Scientist: What surface does the binder cover on this target, a YbjN domain-containing protein from a Chlamydiota bacterium?

The target sequence is MGRKKRAVSIPLNQNALLQFLNQKDFHPLFQKETDQTYLVMNIGEYEVPLFFLIRSENSLLQTLAYLPYQLQEKTLGETARLLHLLNKELDMPGFGLDEKEDLMFYRCVIPCVDGKISEELLLTYISCTRLACETFMGAIGTILSGSASIDELLKGKNE

The starting minibinder, 63 residues long, is SSEEFREFVAHNFLRRFAKFLKEDHGIDIPGYREMPSDELKRIIIEILLENGMYNFLPVIYKL

Backbone model:
């Protein structure tokens, strides 16, 4: 009694993640092929899956949201530059792309001391990933499609 | 320019965060869409502190 607030943590394994996310009404799903838990975020008219990858002997959590975009050769350089500039300004970056696999994503890497993660910290990372995707997917789509340059985006800013 | 891009990021993220506060936490900031970003940032920080949402503070301070 009279102690400071204690962080509540869960063990870093797929079953514990699945149970926690169910408890929080996130309606998580499980991908059997990879033995991974994921969420589906509804962002505009898109569905964006957010995967939870456990690595390094249960000491590292990666969250990986796959953006529903195909890379385009003509705009690849400008797209990559936009992602870099966004990441520079974000506290929990970030956006990335893989040219070989034709993927665009938002990836966070979370070190987990003693094989567990704070519930509050996990919820914060999920929220920040959703917020970043919600905030910038439109701008990314605009640059990717060639509808505007980065300079044109900044001139029209705040959309 | 670097300052223009920083303002672009801050403007958009702060307004999205205000919407997140309303939708996910029931906390409304009247006029947040039209509010200057520096004013909105200060209001959000106060809300985070008042509600014990400390994990978001570094995210907002960076903006």
């Amino acid at each position: 009694m009279g102690r400071k607030k204690r962080a509540v943590s869960i063990p870093l394994n797929q079953n514990a993640l699945l149970q926690f996310l169910n408890q929080k009404d996130f309606h998580p799903l499980f991908q059997k092929e990879t033995d991974q838990t994921y969420l589906v975020m509804n962002i505009g008219e898109y569905e964006v899956p957010l995967f939870f990858l456990i690595r390094s002997e249960n000491s590292l959590l990666q969250t990986l949201a796959y953006l529903p975009y195909q890379l385009q050769e003509k705009t690849l350089g400008e797209t990559a530059r936009l992602l870099h500039l966004l990441n520079k300004e974000l506290d929990m970056p970030g956006f990335g792309l893989d040219e070989k696999e034709d993927l665009m994503f938002y990836r966070c890497v979370i070190p987990c001391v003693d094989g567990k993660i704070s519930e509050e910290l996990l919820l914060t990372y999920i929220s920040c990933t959703r917020l970043a995707c919600e905030t910038f997917m439109g701008a990314i789509g605009t640059i990717l499609s060639g509808s505007a340059s980065i300079d044109e985006l900044l001139k029209g800013k705040n959309e | 320019s670097s300052e223009e891009f920083r303002e672009f990021v801050a403007h958009n993220f702060l307004r999205r965060f205000a919407k997140f506060l309303k939708e996910d936490h029931g906390i409304d900031i009247p006029g947040y869409r039209e509010m200057p970003s520096d004013e909105l940032k200060r209001i959000i920080i106060e809300i985070l502190l008042e509600n014990g949402m400390y994990n978001f503070l570094p995210v907002i301070y960076k903006l």

Colleague: A mostly helical patch, where leucines and Phe136 lie beside charged residues such as Glu89 and Asp91. The binder covers it with its first and third helices. All structures and binding outcomes here are computed predictions, not measurements.

Scientist: Trial 1 swaps the binder's Phe13 to Met and Phe20 to Tyr. Both first-helix rings touch target Leu131, with Phe13 also on Leu90 and Phe20 on Ser127.

Colleague: Predicted binding is much weaker, and the binder has no reliable placement. Losing a rigid ring or adding a hydroxyl could each disturb this greasy patch.

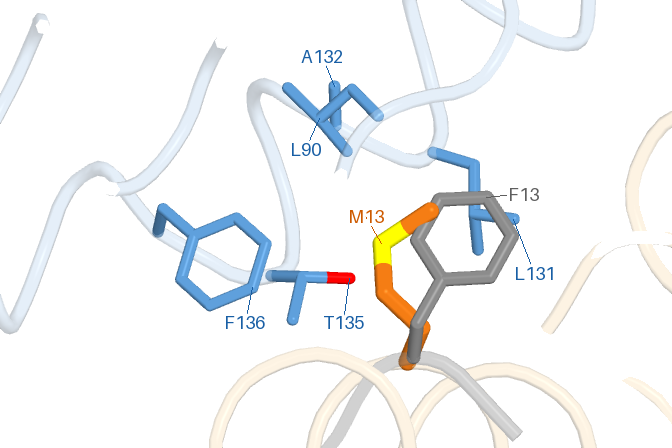
Phe13 to Met near target Leu90 and Leu131, with the old side chain gray, the new one orange and target residues blue. Each close-up shows one of several predicted models, with close polar atoms joined by dashes; the description keeps to bonds found in a majority of the models.

Scientist: Trial 2 changes Phe5 to Leu, Asn12 to Tyr and Arg16 to His. Phe5 nestles among target Leu82, Leu85, Leu86 and Leu154, Asn12 grazes the target, and Arg16 meets its Leu131 and Glu134.

Colleague: Predicted binding is reduced. Tyr12 hydrogen-bonds to the target's backbone at Lys157 and Asn158, but His16 leaves Leu131, and Leu5 loses Leu82 and Leu86. Leucine may be too small for that cluster.

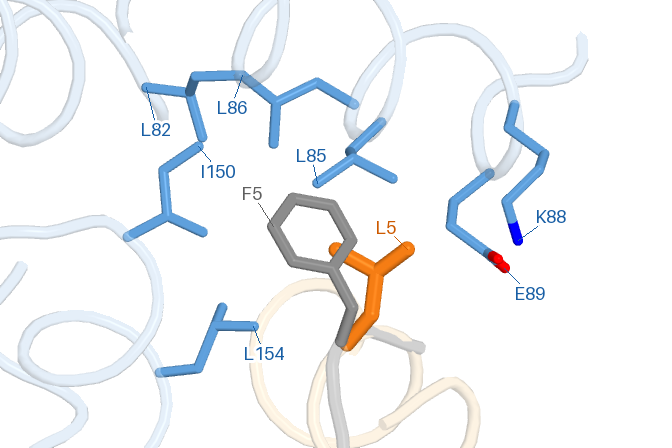
Phe5 to Leu among target Leu82, Leu85, Leu86 and Leu154.

Scientist: Trial 3 takes Phe5, in that leucine cluster, to Asn, and Arg6, against target Glu89, to Phe.

Colleague: This is predicted to be very harmful, leaving no dependable pose. Both are plausible mismatches: a polar amide among leucines and an oily ring beside an acid.

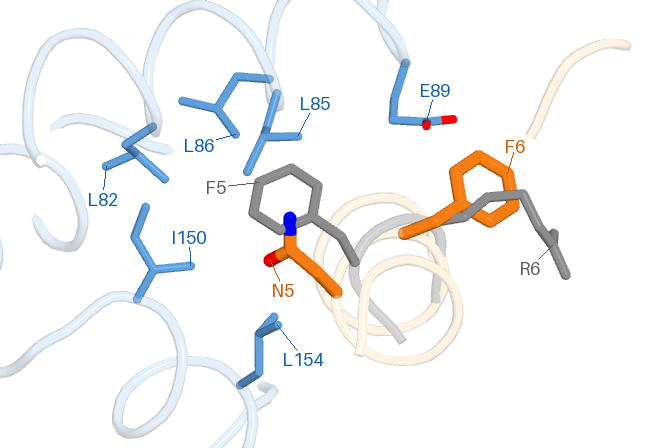
Phe5 to Asn and Arg6 to Phe, laid onto the earlier pose near target Leu86 and Glu89.

Scientist: Trial 4 has Glu4 to Gln and Val59 to Ile. Glu4 skims target Leu154, while Val59, in the third helix, rests on target Asp91 and Met92.

Colleague: Predicted binding is essentially unchanged, so the start remains the running best. Ile59 also reaches target Cys128, suggesting room for an extra carbon but little reward.

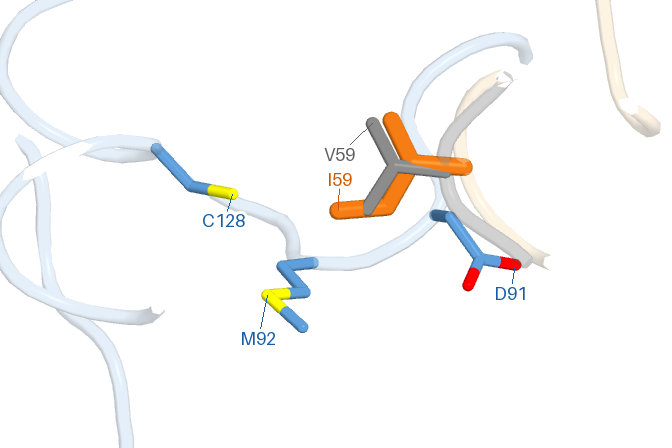
Val59 to Ile beside target Asp91, Met92 and Cys128.

Scientist: Trial 5 combines Phe5 to Leu, Phe13 to Met and Gly52 to Ala. The rings sit on the target's leucines, and Gly52, in a loop, brushes its Glu120.

Colleague: The variant is predicted to bind more weakly. Leu5 again misses target Leu82 and Leu86, Met13 trades Leu131 for Thr135 and Phe136, and Ala52 has no lasting contact. Poorer coverage of the leucines may explain it.

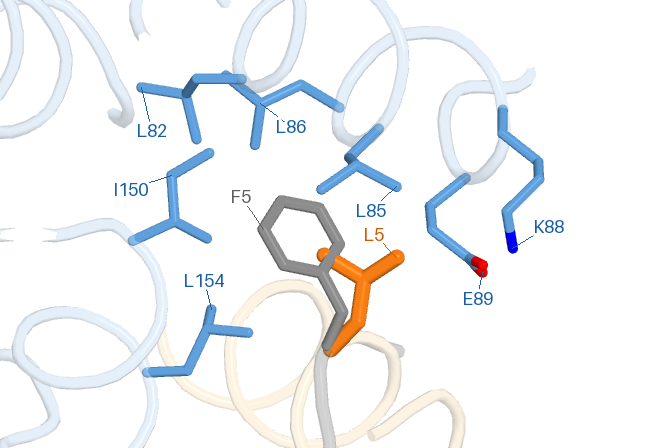
Phe5 to Leu with target Leu82, Leu85, Leu86 and Glu89.

Scientist: In trial 6, Phe5 to Leu comes with His11 to Arg and Phe17 to Leu. Phe5 occupies the leucine cluster, His11 has no regular partner, and Phe17 touches target Leu131.

Colleague: Predicted binding falls sharply, and the placement becomes uncertain. Shrinking both rings probably removes too much nonpolar surface.

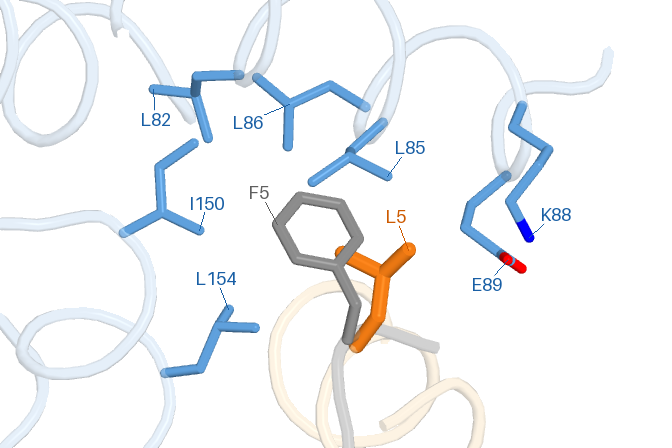
Phe5 to Leu near target Leu82, Leu86 and Ile150.

Scientist: Trial 7 joins Phe5 to Leu with Val9 to Ala and Lys62 to Leu. Beside Phe5's cluster, Val9 touches target Glu89 and Phe136. Lys62 lies along target Glu89, Leu90 and Asp91, hydrogen-bonding to the backbone of Lys88.

Colleague: It is predicted to bind far more weakly, with no trustworthy pose. The smaller side chains may leave gaps, and leucine cannot supply lysine's charge or side-chain hydrogen bond.

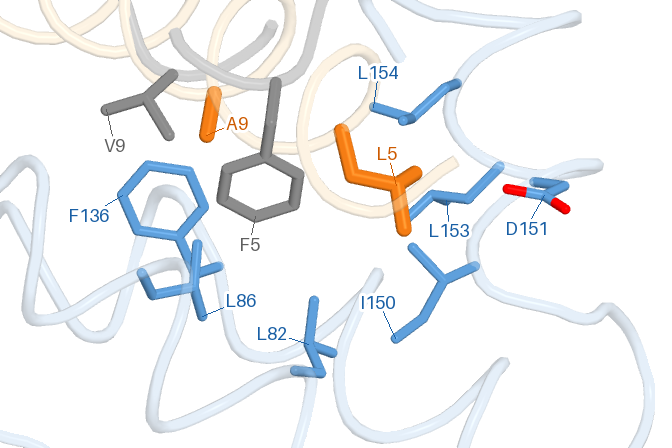
Phe5 to Leu and Val9 to Ala, laid onto the earlier pose near target Leu86 and Phe136.

Scientist: Trial 8 swaps Glu4 to Ser, Glu7 to Lys and Phe13 to Arg. The glutamates make little or no contact, while Phe13 lies on target Leu90 and Leu131.

Colleague: Predicted binding is greatly reduced, and no convincing complex emerges. I suspect Arg13, since burying a charge against leucines is costly, but it isn't tested alone.

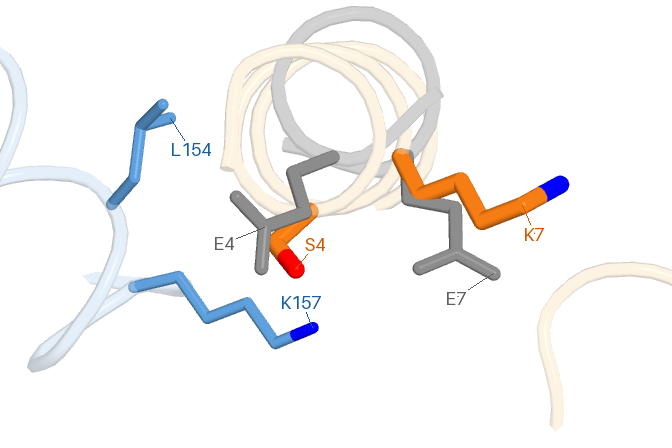
Glu4 to Ser and Glu7 to Lys, laid onto the earlier pose near target Leu154 and Lys157.

Scientist: Trial 9 is Phe8 to Val and Arg16 to Asn. Phe8 spans target Phe136, Leu153, Leu154 and Lys157, and Arg16 touches Leu131 and Glu134.

Colleague: The pair is predicted to be harmful. Asn16 exchanges the old contacts for a hydrogen bond to target Thr135. Val8 loses Phe136 and Leu153, probably because it is too short.

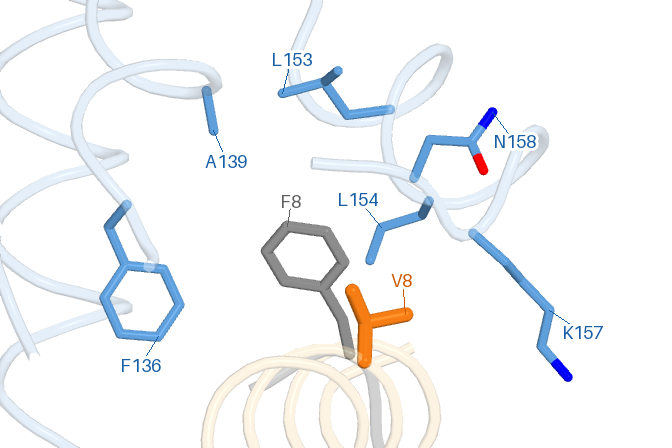
Phe8 to Val near target Phe136, Leu153 and Leu154.

Scientist: Trial 10 changes Glu7 to Arg, His11 to Arg and Arg16 to Gln. Of these, only Arg16 holds steady contacts, with target Leu131 and Glu134.

Colleague: These are predicted to be harmless, though no improvement. Gln16 keeps both partners, hydrogen-bonds to Glu134 and adds target Thr135. Arg11 reaches target Asn158, while Lys62 loses its backbone hydrogen bond. Position 16 apparently needs no positive charge.

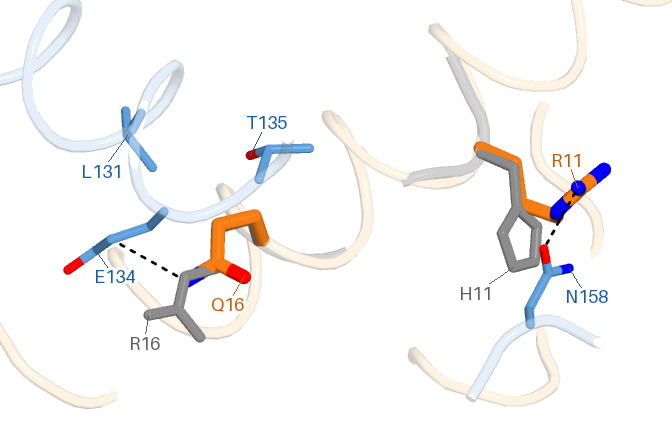
Arg16 to Gln and His11 to Arg near target Glu134, Thr135 and Asn158.

Scientist: Trial 11 tries Glu4 to Leu, Val9 to Arg and Arg16 to Lys. Glu4 grazes target Leu154, Val9 meets Glu89 and Phe136, and Arg16 meets Leu131 and Glu134.

Colleague: Much weaker binding is predicted, without a settled pose. Despite the nearby acid, arginine may be too bulky for valine's place.

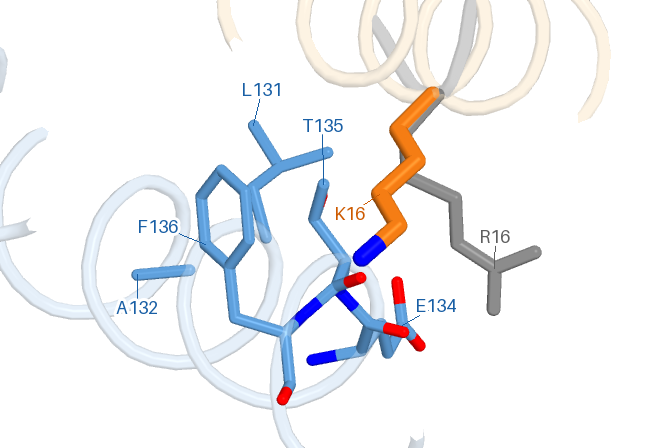
Arg16 to Lys, laid onto the earlier pose near target Leu131 and Glu134.

Scientist: Trial 12 has His11 to Lys, Asn55 to Gly and Val59 to Ile. His11 is free of the target, Asn55 rests on its Thr124, and Val59 on Asp91 and Met92.

Colleague: Predicted binding is weaker. Gly55 only skims target Glu120 and Thr124, and Ile59 trades Asp91 for Cys128. Since Ile59 is tolerated in trial 4, I suspect the glycine, which removes a side chain and can loosen a helix.

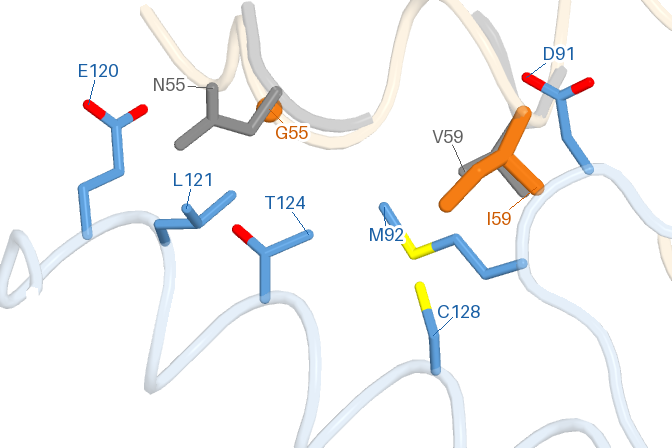
Val59 to Ile and Asn55 to Gly near target Met92, Thr124 and Cys128.

Scientist: Trial 13 swaps Phe5 to Trp, Arg6 to Lys and Val9 to Ala. These touch, respectively, the target's leucine cluster, Glu89, and both Glu89 and Phe136.

Colleague: The set is predicted to be severely harmful, and the binder's position is unclear. Tryptophan may overfill the cluster while alanine leaves a gap nearby.

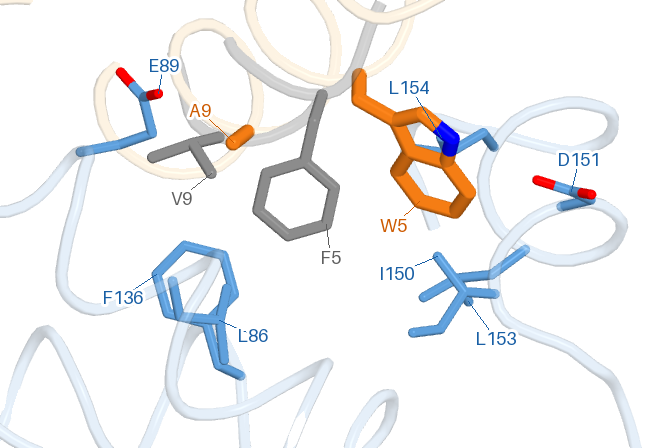
Phe5 to Trp and Val9 to Ala, laid onto the earlier pose near target Leu86 and Phe136.

Scientist: Trial 14 pairs Arg16 to Asn with Tyr54 to Asp. Arg16 touches target Leu131 and Glu134, and Tyr54, in the third helix, has no steady partner.

Colleague: Predicted binding is improved, and both swaps enter the running best. Asn16 again hydrogen-bonds to target Thr135, while Asp54 makes no firm contact, so the contacts don't fully explain the gain. Asn16's presence here does point to Val8 as the problem in trial 9.

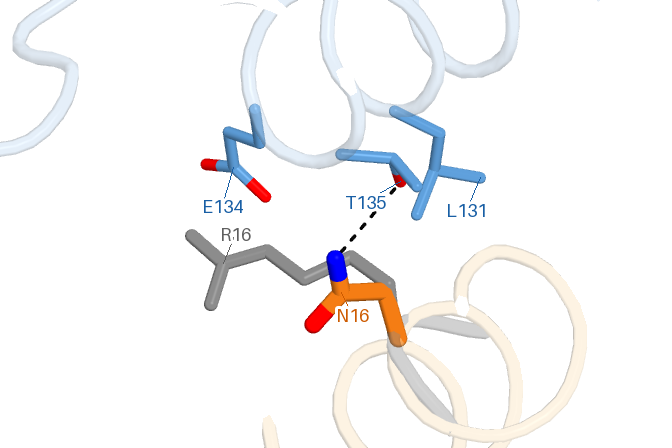
Arg16 to Asn beside target Leu131, Glu134 and Thr135.

Scientist: From that design, trial 15 changes Arg6 to Lys, Phe13 to Met and Phe56 to Ile. Arg6 touches target Glu89, Phe13 touches Leu90 and Leu131, and third-helix Phe56 covers Thr124, Ser127 and Cys128.

Colleague: Predicted binding is far weaker. Lys6 keeps its partner and Met13 touches more residues, but Ile56 retains only target Ser127, and the binder's Phe20 loses Ser127 and Leu131. The rings may support the fit together.

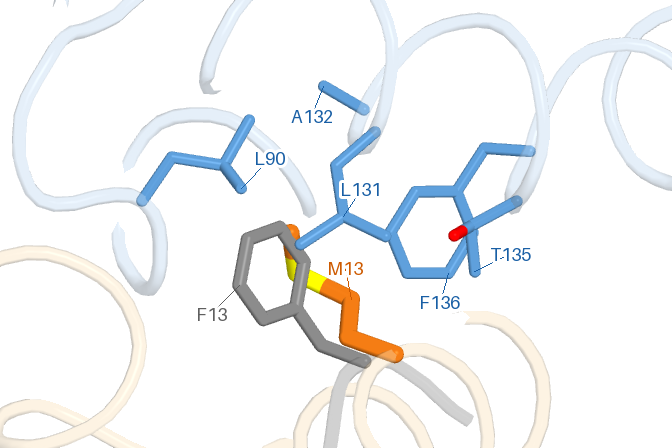
Phe13 to Met near target Leu90, Leu131, Thr135 and Phe136.

Scientist: Trial 16 takes Phe5 to Tyr, Arg6 to Phe and Phe17 to Leu. Phe5 contacts the target's leucine cluster and Glu89, Arg6 also meets Glu89, and Phe17 meets Leu131.

Colleague: A large loss of binding is predicted, with no credible pose. A buried hydroxyl, a lost charge and a lost ring could each contribute.

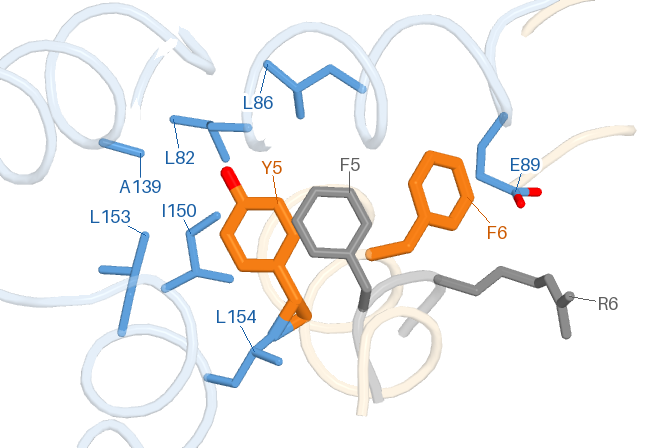
Phe5 to Tyr and Arg6 to Phe near target Leu82, Leu86 and Glu89.

Scientist: Trial 17 swaps Ser2 to Asp, Gly52 to Tyr and Pro58 to Arg. All make only glancing contact: Ser2 with target Lys88, Gly52 with Lys5 and Glu120, and Pro58 with Asp91.

Colleague: This design is predicted to bind more tightly and becomes the running best. Arg58 forms a salt bridge with target Asp91, Tyr52 leans on target Arg3, and Asp2 stays marginal. Pairing opposite charges and removing a helix proline may both help, though no swap is isolated.

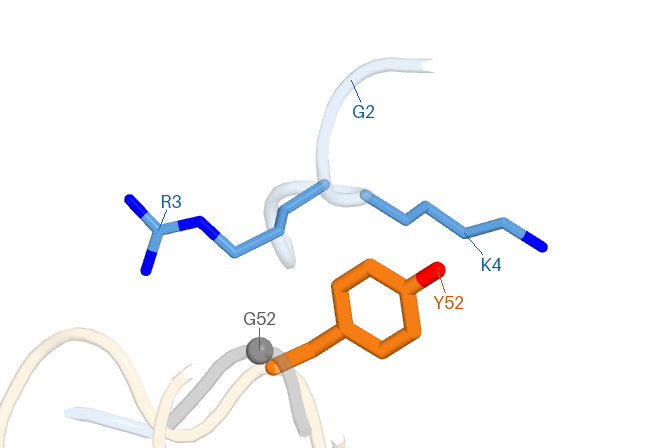
Gly52 to Tyr beside target Gly2, Arg3 and Lys4.

Scientist: Building on that, trial 18 has Arg6 to Glu, His11 to Arg and Asp54 to Leu. Arg6 lies against target Glu89, His11 is unengaged, and Asp54 brushes target Glu120.

Colleague: Predicted binding is sharply reduced. Glu6 puts a negative charge close to target Glu89, so repulsion is a likely cause. Arg11 and Leu54 find no steady partners, and the third helix loses contact with target Leu90, Asp91 and Cys128 at several points.

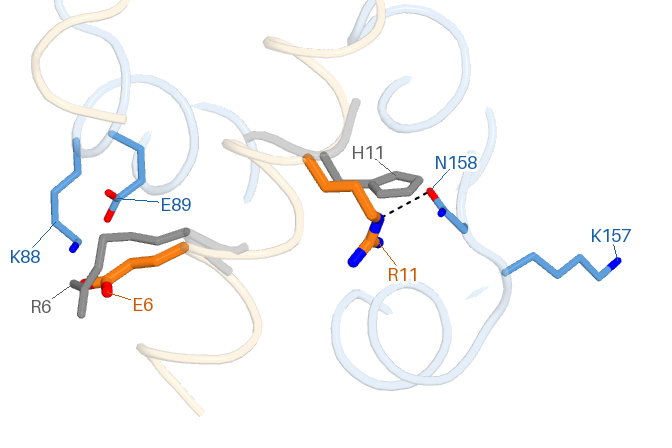
Arg6 to Glu and His11 to Arg near target Glu89 and Lys157.

Scientist: Trial 19 changes Ser1 to Met, Glu7 to Arg and His11 to Arg. None of the old residues steadily touches the target.

Colleague: Predicted binding is stronger, so all three carry forward. Met1 and the binder's Glu4 now rest against target Leu154, while Arg7 stays free and Arg11 just grazes Lys157. Both arginines also appear in the neutral trial 10, so Met1 covering the leucine is a plausible explanation.

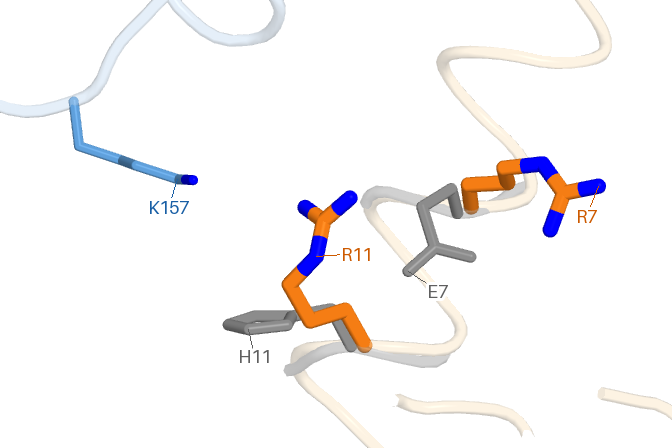
His11 to Arg and Glu7 to Arg near target Lys157.

Scientist: Which design is best overall?

Colleague: That one, combining trials 14, 17 and 19. It is predicted to bind far more tightly than the start, with a confidently modelled interface.

Its sequence is MDEEFRRFVARNFLRNFAKFLKEDHGIDIPGYREMPSDELKRIIIEILLENYMDNFLRVIYKL

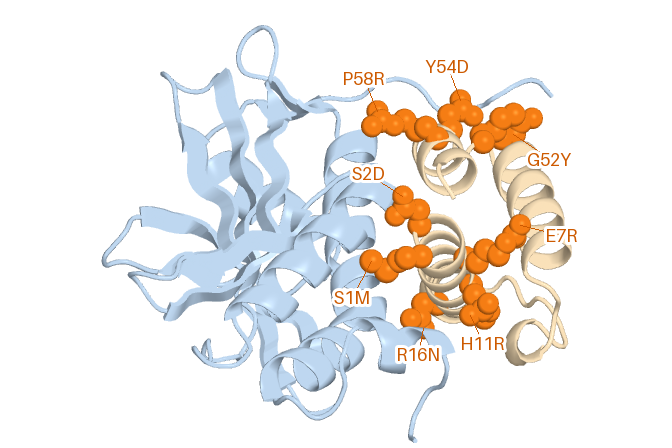
The whole final complex, target pale blue and binder pale orange, with side chains that differ from the start as orange spheres.

Scientist: So what does this target want from a binder?

Colleague: The predictions favor keeping the nonpolar core: binder Phe5 in the leucine cluster, Phe8 and compact Val9 against target Phe136, Phe13, Phe17 and Phe20 around Leu131, and Phe56 over Thr124, Ser127 and Cys128. Binder Asn55 and valine or isoleucine at 59 fill out the third helix's face.

Around that core, they favor complementary partners. In the final model, binder Arg6 forms a salt bridge with target Glu89, Arg58 with Asp91, and Asp54 with Arg3. Binder Asn16 hydrogen-bonds to target Thr135 and Lys62 to the backbone of Lys88, while Met1 covers Leu154.

They disfavor resizing the core side chains, burying polar groups among the leucines, placing glycine at binder position 55, or setting an acid opposite target Glu89. Because the swaps come in groups, each position's role remains an inference.